A binder directed at an exposed helix has to make up for the water it displaces, fitting closely around the nonpolar side chains while leaving the polar ones with partners or with access to solvent. That was the problem posed by a largely helical site on type III pantothenate kinase (coaX) from Pseudoalteromonas translucida, approached here with an antibody Fv. The structures and binding effects described below were computed, and are best read as plausible estimates, since none was measured.

Target sequence: MKLLIDVGNTSLKAKLWQNEQVQACDLNNLPWHAITHVIYACVGRSELLNAILAQAAFNSISCFEAKVTKTLGGLTCAYEHFNNLGIDRWLALIASFTLYPNKACIVVDAGTATTIDVLNCDGQHLGGWILPGLDLMTRSLTQNTQRVFDDENTPFTNQLGINTPNGLKNGALVATIGAINQAKPYLNDKNTQIIFAGGYGSLLQQQFKESIFDPMLVIKGLNYWYELDENSNKL

Starting Fv: VH: EVQLVQSGAEVKKPGSSVKVSCKASGGTFSSYAISWVRQAPGQGLEWMGVIIPIFGTANYAQKFQGRVTITADESTSTAYMELSSLRSEDTAVYYCARDYYDFRGYYFDYWGQGTLVTVSS VL: NFMLTQPHSVSESPGKTVTISCTRSSGSIASNYVQWYQQRPGSAPTTVIYEDNQRPSGVPDRFSGSIDSSSNSASLTISGLKTEDEADYYCQSYDSSNHYVVFGGGTKLTVL

The predicted pose of the binder on its target:
């Protein structure tokens, strides 16, 4: 089985991969004797990641760090300077490309930032957008204006606001929905799949018919990255 | 500041066992490797093994495999080294040291004060 | 399984420069970082060089480390030698293939 690790700026997510399925794991009780590979992506320093990699080395387990490349299999990165693309965005594209072959995809990761990436049916990443995430949108106004205030109990909805917290929260959601809708004209394919990930991915998915929420999209991308990159890692 | 404080000196008979403790303070314990290194009188440093407390599984130098047991207790931030079937040549100062690991190596950034174990008839 | 070989002893006068070698028996010295430890009599070792050529805070800049791939060796160089530098010095590396720490045999530095 493989150990898949995604290290973000504030947290580490670890999962096992076996029988083509993602499985939960407990870091205090990892099945080191059954793990054959550690596949990871890291955007910053992590003492916990360093400990995992040290223990893998002690057990003679090979470790592989996912990197952005201009191409991988049939997938092509839009960025001329491909190393400037976030590894999470690349992994989400890899997963979308693999899970929905021959489909155009709009890939939305709704975390601290909201990223929107457009992938045509031929495996060409066309580019995308980076927006403040829903919470960051609301905080930017409450911290930088005098009359806008927030109520943590007020939900995000797509309705017109009739008080300040509703206007703030619903405006952030509507702006995000609008950006996602603006991605559609870049694809001339009625078989476009919209795929949501991240903490607000479920909320956004509810606003789009026939869309998918996959909270494990980036983790699946790690496994598919390794499978597609295997020959270059043998050298 | 990180400190590693070891248990006191011990006098043991051949064939017995010794268990040395190493209490860490002033930093993260669970995710840093703790090594044990010994030094016989007038001799060099000899690595015995290592543990990462959060994972609880130790790795041992081949020479000590079967005689050494390294453990850690996260709740007390204490590592232990137990050496069994003691011989006179096991008379040494035993050090614990905290490792910093990256892919290219280990270095010991903090050392305990050492524990003298004397094995005599 | 590689060994790190150091000279048994070196000596030099105060104010001069001394170099202590650390030669790796098999595989490349450059494959893993080399550390250097200073140990005064009756004391625990302390780090004077880590990651081939880096100094911990508080170690004087007259201590330096280097790697020579052609001789498959690491070196600790101490310039402006002081009597307080008289100690045993150990190099250390990691055997990533067999997953254990390797120390050199140690070098006694005498300052005359």
């Amino acid at each position: 089985m493989k150990l898949l690790i995604d290290v973000g700026n504030t947290s580490l997510k670890a999962k096992l991969w076996q029988n083509e399925q993602v499985q939960a794991c407990d870091l205090n009780n990892l099945p080191w004797h059954a793990i054959t590979h550690v596949i990871y992506a890291c955007v910053g320093r992590s003492e916990l990641l360093n400990a995992i990699l040290a223990q893998a080395a002690f057990n003679s387990i090979s470790c592989f760090e996912a990197k952005v490349t201009k191409t991988l299999g049939g997938l092509t990165c839009a960025y001329e300077h491909f190393n400037n693309l976030g590894i999470d965005r690349w992994l989400a594209l890899i997963a979308s490309f693999t899970l929905y072959p021959n489909k155009a995809c709009i890939v939305v990761d709704a975390g601290t930032a909201t990223t929107i990436d457009v992938l045509n049916c031929d495996g060409q990443h066309l580019g995308g957008w980076i927006l403040p995430g829903l919470d960051l949108m609301t905080r930017s106004l409450t911290q930088n204006t005098q009359r806008v205030f927030d109520d943590e109990n007020t939900p995000f909805t797509n309705q017109l606001g009739i008080n300040t917290p509703n206007g703030l929260k619903n405006g952030a959601l509507v702006a995000t929905i609008g950006a996602i809708n603006q991605a559609k004209p870049y694809l001339n394919d009625k078989n476009t799949q919209i795929i949501f990930a991240g903490g607000y991915g479920s909320l956004l998915q509810q606003q789009f018919k026939e869309s998918i929420f996959d909270p494990m999209l980036v983790i699946k991308g790690l496994n598919y990255w390794y499978e597609l990159d295997e020959n270059s890692n043998k050298l | 500041e990180v400190q590693l404080v070891q248990s006191g000196a011990e006098v043991k008979k051949p064939g017995s066992s010794v268990k040395v403790s190493c209490k860490a303070s002033g930093g993260t314990f669970s995710s840093y490797a703790i090594s044990w290194v010994r030094q016989a009188p007038g001799q060099g440093l000899e690595w015995m093994g290592v543990i990462i407390p959060i994972f609880g599984t130790a790795n041992y130098a081949q020479k000590f495999q079967g005689r050494v047991t390294i453990t850690a207790d996260e709740s007390t931030s204490t590592a232990y080294m137990e050496l069994s079937s003691l011989r006179s040549e096991d008379t040494a100062v035993y050090y614990c040291a905290r490792d910093y690991y990256d892919f290219r190596g280990y270095y010991f950034d903090y050392w305990g004060q050492g524990t003298l174990v004397t094995v005599s008839s | 399984n590689f060994m790190l070989t150091q000279p048994h002893s070196v000596s030099e006068s105060p104010g001069k420069t001394v170099t202590i070698s650390c030669t790796r028996s098999s595989g490349s010295i450059a494959s893993n970082y080399v550390q250097w430890y200073q140990q005064r009599p009756g004391s625990a070792p302390t780090t004077v060089i880590y990651e081939d050529n880096q100094r911990p805070s508080g170690v004087p800049d007259r201590f330096s480390g280097s790697i020579d791939s052609s001789s498959n060796s690491a070196s600790l160089t101490i310039s402006g030698l002081k009597t307080e530098d008289e100690a045993d010095y150990y190099c250390q590396s990691y055997d990533s293939s067999n997953h254990y720490v390797v120390f050199g045999g140690g070098t006694k530095l005498t300052v005359l």

Residues are numbered sequentially along each chain, without an antibody numbering scheme. In the starting model, target F58 was surrounded by heavy-chain V50, N59 and Y106 and light-chain H99. Heavy-chain F55 lay against target W32, A51, I52 and Q55, while heavy-chain I52, Y101 and F103 covered more of the helix. Heavy-chain Y32 and Y100 formed hydrogen bonds to target E47 and R45, respectively. Each mutant was made from, and compared with, the best design so far, termed the incumbent.

With heavy-chain F103R/R104S in CDR-H3, the Fv was predicted to bind less readily. F103 had rested on target L53, whereas R104 had no consistent partner. Loss of that nonpolar contact may have mattered, but the mutant could not be placed reliably on the target, so its contacts offered no explanation.

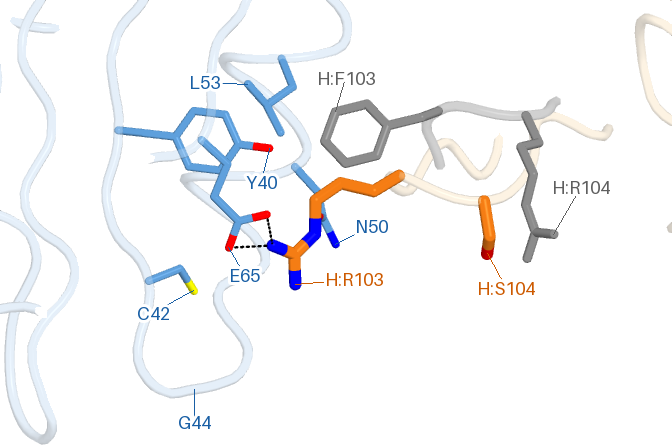
Heavy-chain F103R/R104S with target Y40, N50, L53 and E65, showing old side chains in gray, new ones in orange and target residues in blue. Here and below, any dashes link polar atoms that lie close in one sampled model; the description keeps to bonds found in a majority of the models.

Introduced into the starting Fv, heavy-chain F103W/R104S was a large setback for predicted binding. Tryptophan kept an aromatic ring at the position that had met target L53, yet no dependable pose emerged. Aromatic character alone was evidently insufficient, at least alongside R104S.

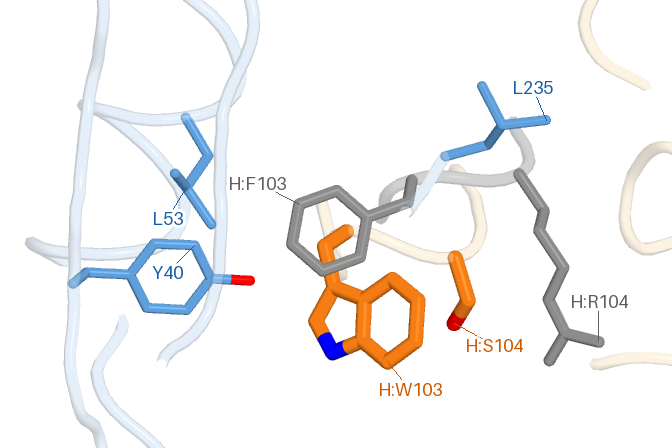
Heavy-chain F103W/R104S with target Y40, L53 and L235.

When heavy-chain T28N/F55T was made, binding was expected to be much poorer. T28 in CDR-H1 had only grazed target E47, but F55 in CDR-H2 had covered the largely hydrophobic patch around target W32 and I52. A small, polar threonine could hardly replace that ring, making F55T the likelier cause, although it was not tested alone and the new pose was uncertain.

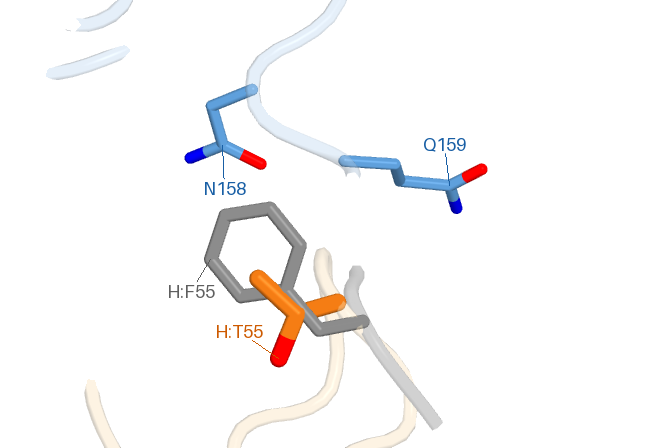
Heavy-chain F55T with target N158 and Q159, the old binder superimposed on the new pose.

Carrying heavy-chain F103S/R104S/Y106W, the Fv was predicted to attach slightly more firmly. Neither serine made a lasting contact, so position 103 gave up target L53, while W106 lay against target F58 as the tyrosine had. The broader ring may have offset that loss, though the three effects could not be separated. F103 was thus dispensable in this setting, and the mutant became the incumbent.

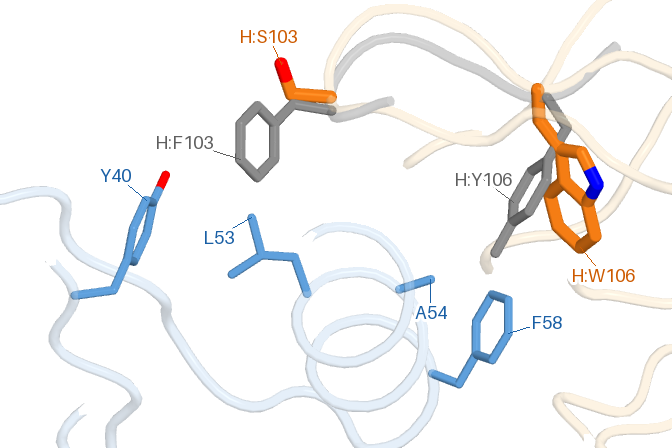
Heavy-chain F103S/Y106W with target Y40, L53, A54 and F58.

Relative to the new incumbent, heavy-chain V50W/W106Y/F108L was computed to bind far worse. V50 and W106 had both touched target F58, while F108 had no steady part in the interface. Tryptophan at position 50 might have crowded the space around F58, but there was no trustworthy pose to confirm this.

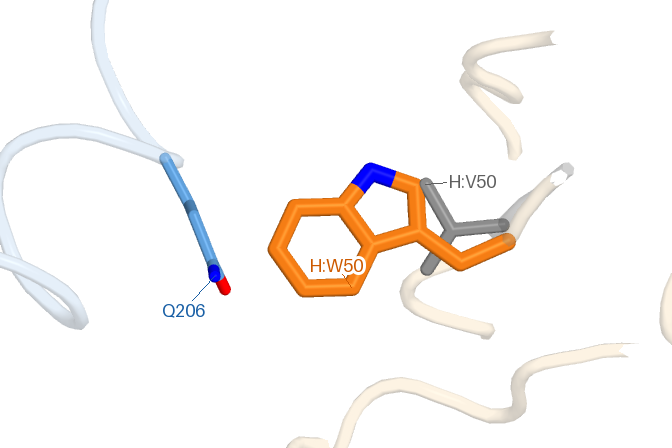
Heavy-chain V50W with target Q206, the old binder superimposed on the new pose.

Heavy-chain T28K/W106Y/F108L rendered the modelled Fv much less adherent to the target. Of the replaced residues, only W106 had made a regular contact, with target F58, and the mutant's placement was unresolved. Since tyrosine had served at position 106 in the starting design, an indirect effect of F108L on the support of CDR-H3 was one possibility, and the added charge another.

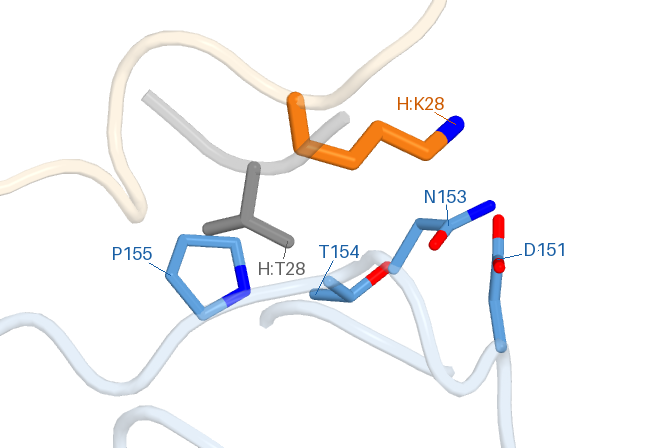
Heavy-chain T28K with target D151, N153, T154 and P155, the old binder superimposed on the new pose.

With heavy-chain Y100R/W106Y, the Fv was predicted to bind far less readily. In the incumbent, Y100 no longer held its hydrogen bond to target R45, so the only direct contact at stake was between W106 and target F58. No reliable pose was found, and the old contacts did not account for so large a loss.

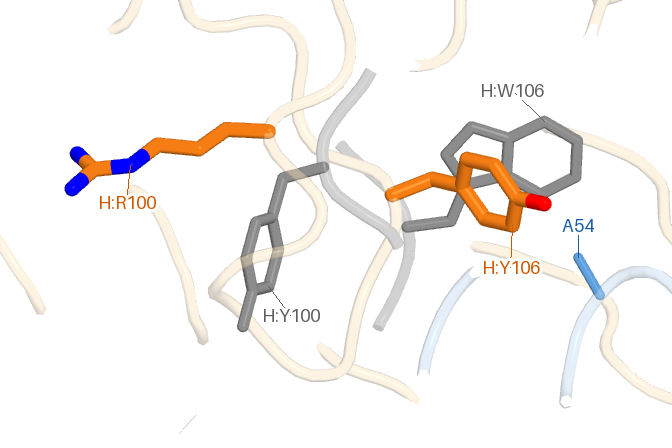
Heavy-chain Y100R/W106Y with target A54, the old binder superimposed on the new pose.

Introduced into the same incumbent, heavy-chain V50R/W106Y/F108L was a setback for predicted binding. Arginine replaced a valine that had met target F58, where burying a charge would presumably be costly. The pose was again uncertain, however, and the loss was smaller than with tryptophan at this position.

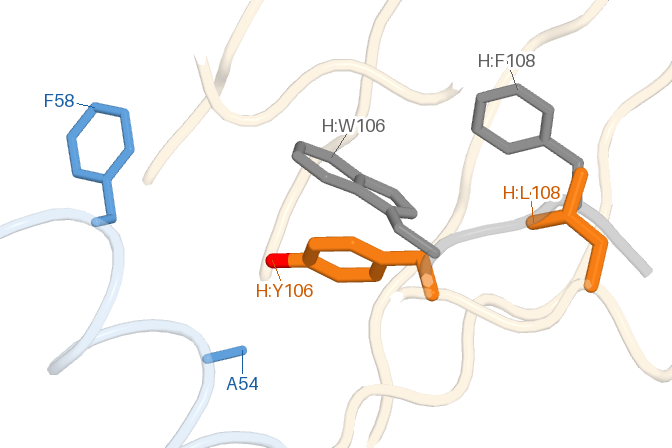
Heavy-chain W106Y/F108L with target A54 and F58.

When heavy-chain V50I/W106Y/F108L was made, the expected binding was much poorer. Isoleucine added just one carbon to the valine beside target F58, yet the Fv found no well-defined position. Every mutant containing W106Y/F108L had lost ground, which cast suspicion on the shared pair and prevented a clean reading of position 50.

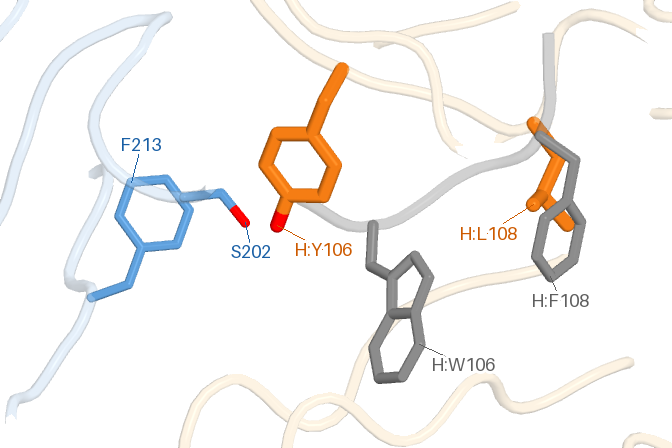
Heavy-chain W106Y/F108L with target S202 and F213, the old binder superimposed on the new pose.

Carrying heavy-chain D99G/D102S/S103R/W106F, the Fv was predicted to attach more firmly. Positions 99, 102 and 103 had lacked steady contacts; G99 still did, but S102 now brushed target N50, and R103 lightly touched target Y40 and E65. F106 kept the contact with target F58, joined by light-chain Y94. Heavy-chain Y101 gained target L53, and light-chain H99 gained a hydrogen bond to target S60 while losing its packing against A57.

Removing two carboxylates and adding an arginine may have suited the neighbourhood of E65, and the smaller ring may have let the light chain approach F58. No mutation was isolated, and all four were carried forward.

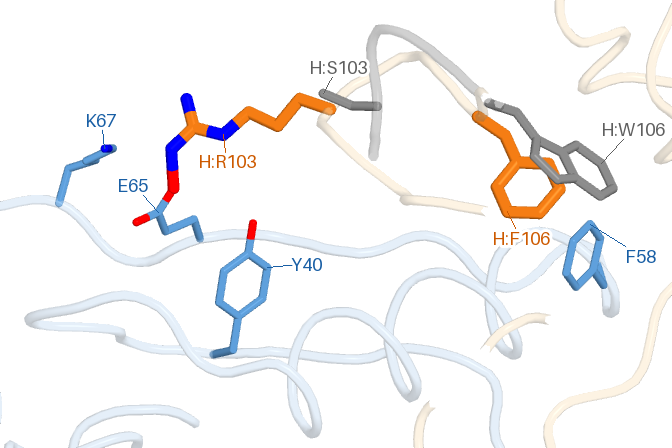
Heavy-chain S103R/W106F with target Y40, F58, E65 and K67.

Relative to this incumbent, heavy-chain F106Y with light-chain Y94L was computed to bind about equally well. Y106 still lay against target F58, but L94 scarcely reached it, and light-chain H99 lost its hydrogen bond to the backbone of target A57. New contacts from heavy-chain W47, F55 and Y100, to target F58, L27 and R45 respectively, perhaps compensated. Tyrosine at position 106 was therefore tolerable here, but the incumbent was retained.

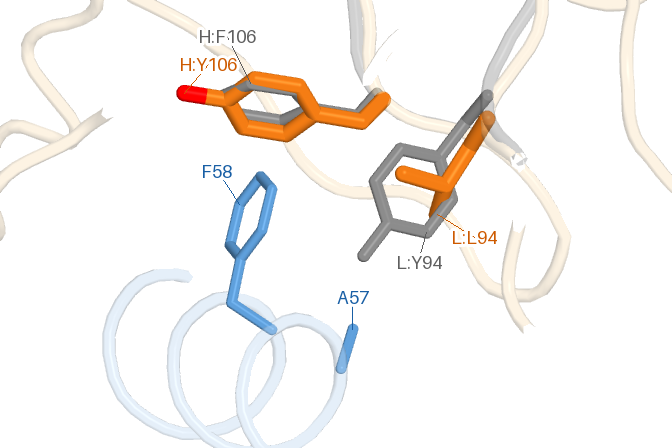
Heavy-chain F106Y and light-chain Y94L with target A57 and F58.

Heavy-chain S30R/S31T/A33V, in CDR-H1, rendered the modelled Fv more adherent. Where S30 and A33 had lacked regular partners, R30 formed a hydrogen bond to target N28 and V33 joined the residues around target F58. Position 31 moved from target E47 to L48 and A51, nonpolar neighbours suited to the methyl group of threonine. Together these gains apparently outweighed a lost hydrogen bond between the backbone of heavy-chain Y101 and target N50, and the mutant became the incumbent.

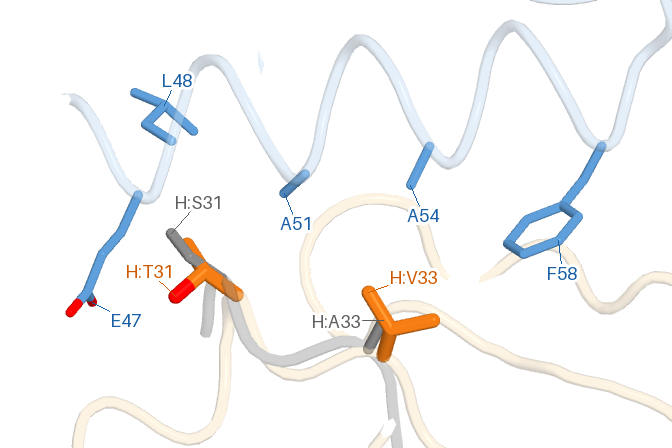
Heavy-chain S31T/A33V with target E47, L48, A51, A54 and F58.

With heavy-chain T31Y, the Fv was predicted to bind much as before. Tyrosine kept target L48 but exchanged A51 for E47. Heavy-chain T28 gained a hydrogen bond to target E47, and heavy-chain Y100 and Y101 engaged target N50. Against this, heavy-chain V33, I54 and F55 lost target F58, N28 and L30, respectively. The larger side chain seemed merely to redistribute contacts, and it was not kept.

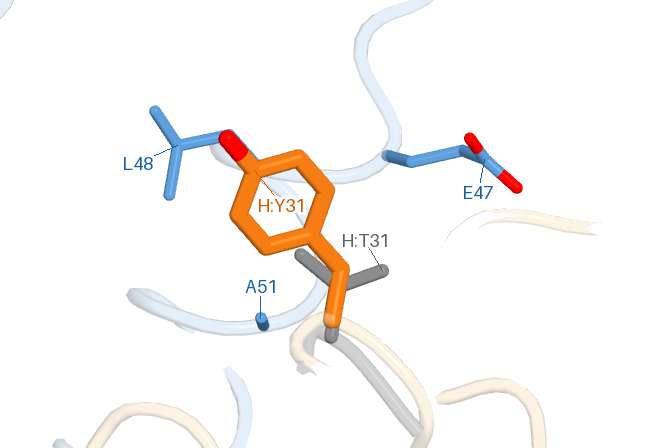
Heavy-chain T31Y with target E47, L48 and A51.

Introduced into the incumbent, heavy-chain I54S/Y100Q was a large setback for predicted binding. I54 had leaned on target N28, whereas serine only skimmed target Q55; position 100 remained marginally in touch with target N50. The Fv shifted, so that heavy-chain T28, T31 and Y32 engaged target E47, while heavy-chain R30, T31 and V33 lost target N28, A51 and F58, respectively. The new hydrogen bonds to E47 appeared to be poor compensation, though either mutation could have caused the shift.

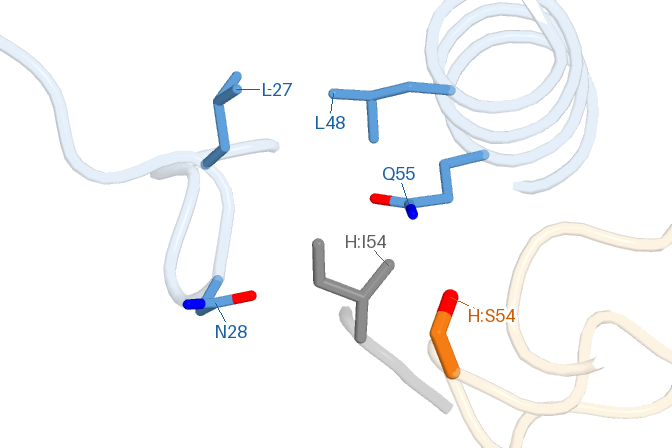
Heavy-chain I54S with target L27, N28, L48 and Q55.

The best design overall carried heavy-chain S30R/S31T/A33V/D99G/D102S/F103R/R104S/Y106F and an unchanged light chain. It was predicted to bind far better than the starting Fv, with moderate confidence in the modelled interface.

Final Fv: VH: EVQLVQSGAEVKKPGSSVKVSCKASGGTFRTYVISWVRQAPGQGLEWMGVIIPIFGTANYAQKFQGRVTITADESTSTAYMELSSLRSEDTAVYYCARGYYSRSGFYFDYWGQGTLVTVSS VL: NFMLTQPHSVSESPGKTVTISCTRSSGSIASNYVQWYQQRPGSAPTTVIYEDNQRPSGVPDRFSGSIDSSSNSASLTISGLKTEDEADYYCQSYDSSNHYVVFGGGTKLTVL

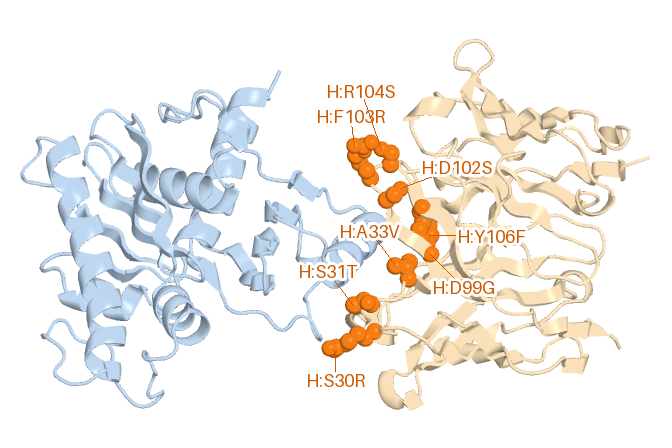
The final complex, with the target in pale blue, the binder in pale orange and side chains that differ from the start as orange spheres.

Taken together, the predictions favored enclosing target F58 with compact nonpolar residues at heavy-chain 33 and 50 and an aromatic ring at heavy-chain 106, supported by heavy-chain N59 and light-chain Y94. Along the helix, the favored design used heavy-chain T31, I52 and Y101, with the large hydrophobic F55 covering the patch at target W32 and heavy-chain I54 meeting target N28. Hydrogen bonds completed the interface, from heavy-chain R30 to target N28, heavy-chain N59 to target Q55, F58 and N59, and light-chain H99 to target A57 and S60. A less acidic CDR-H3 also accompanied improvement. The predictions disfavored mutants with small polar residues at heavy-chain 54 or 55, replacements of heavy-chain Y100, or the heavy-chain W106Y/F108L pair, although each of these was seen only alongside other mutations.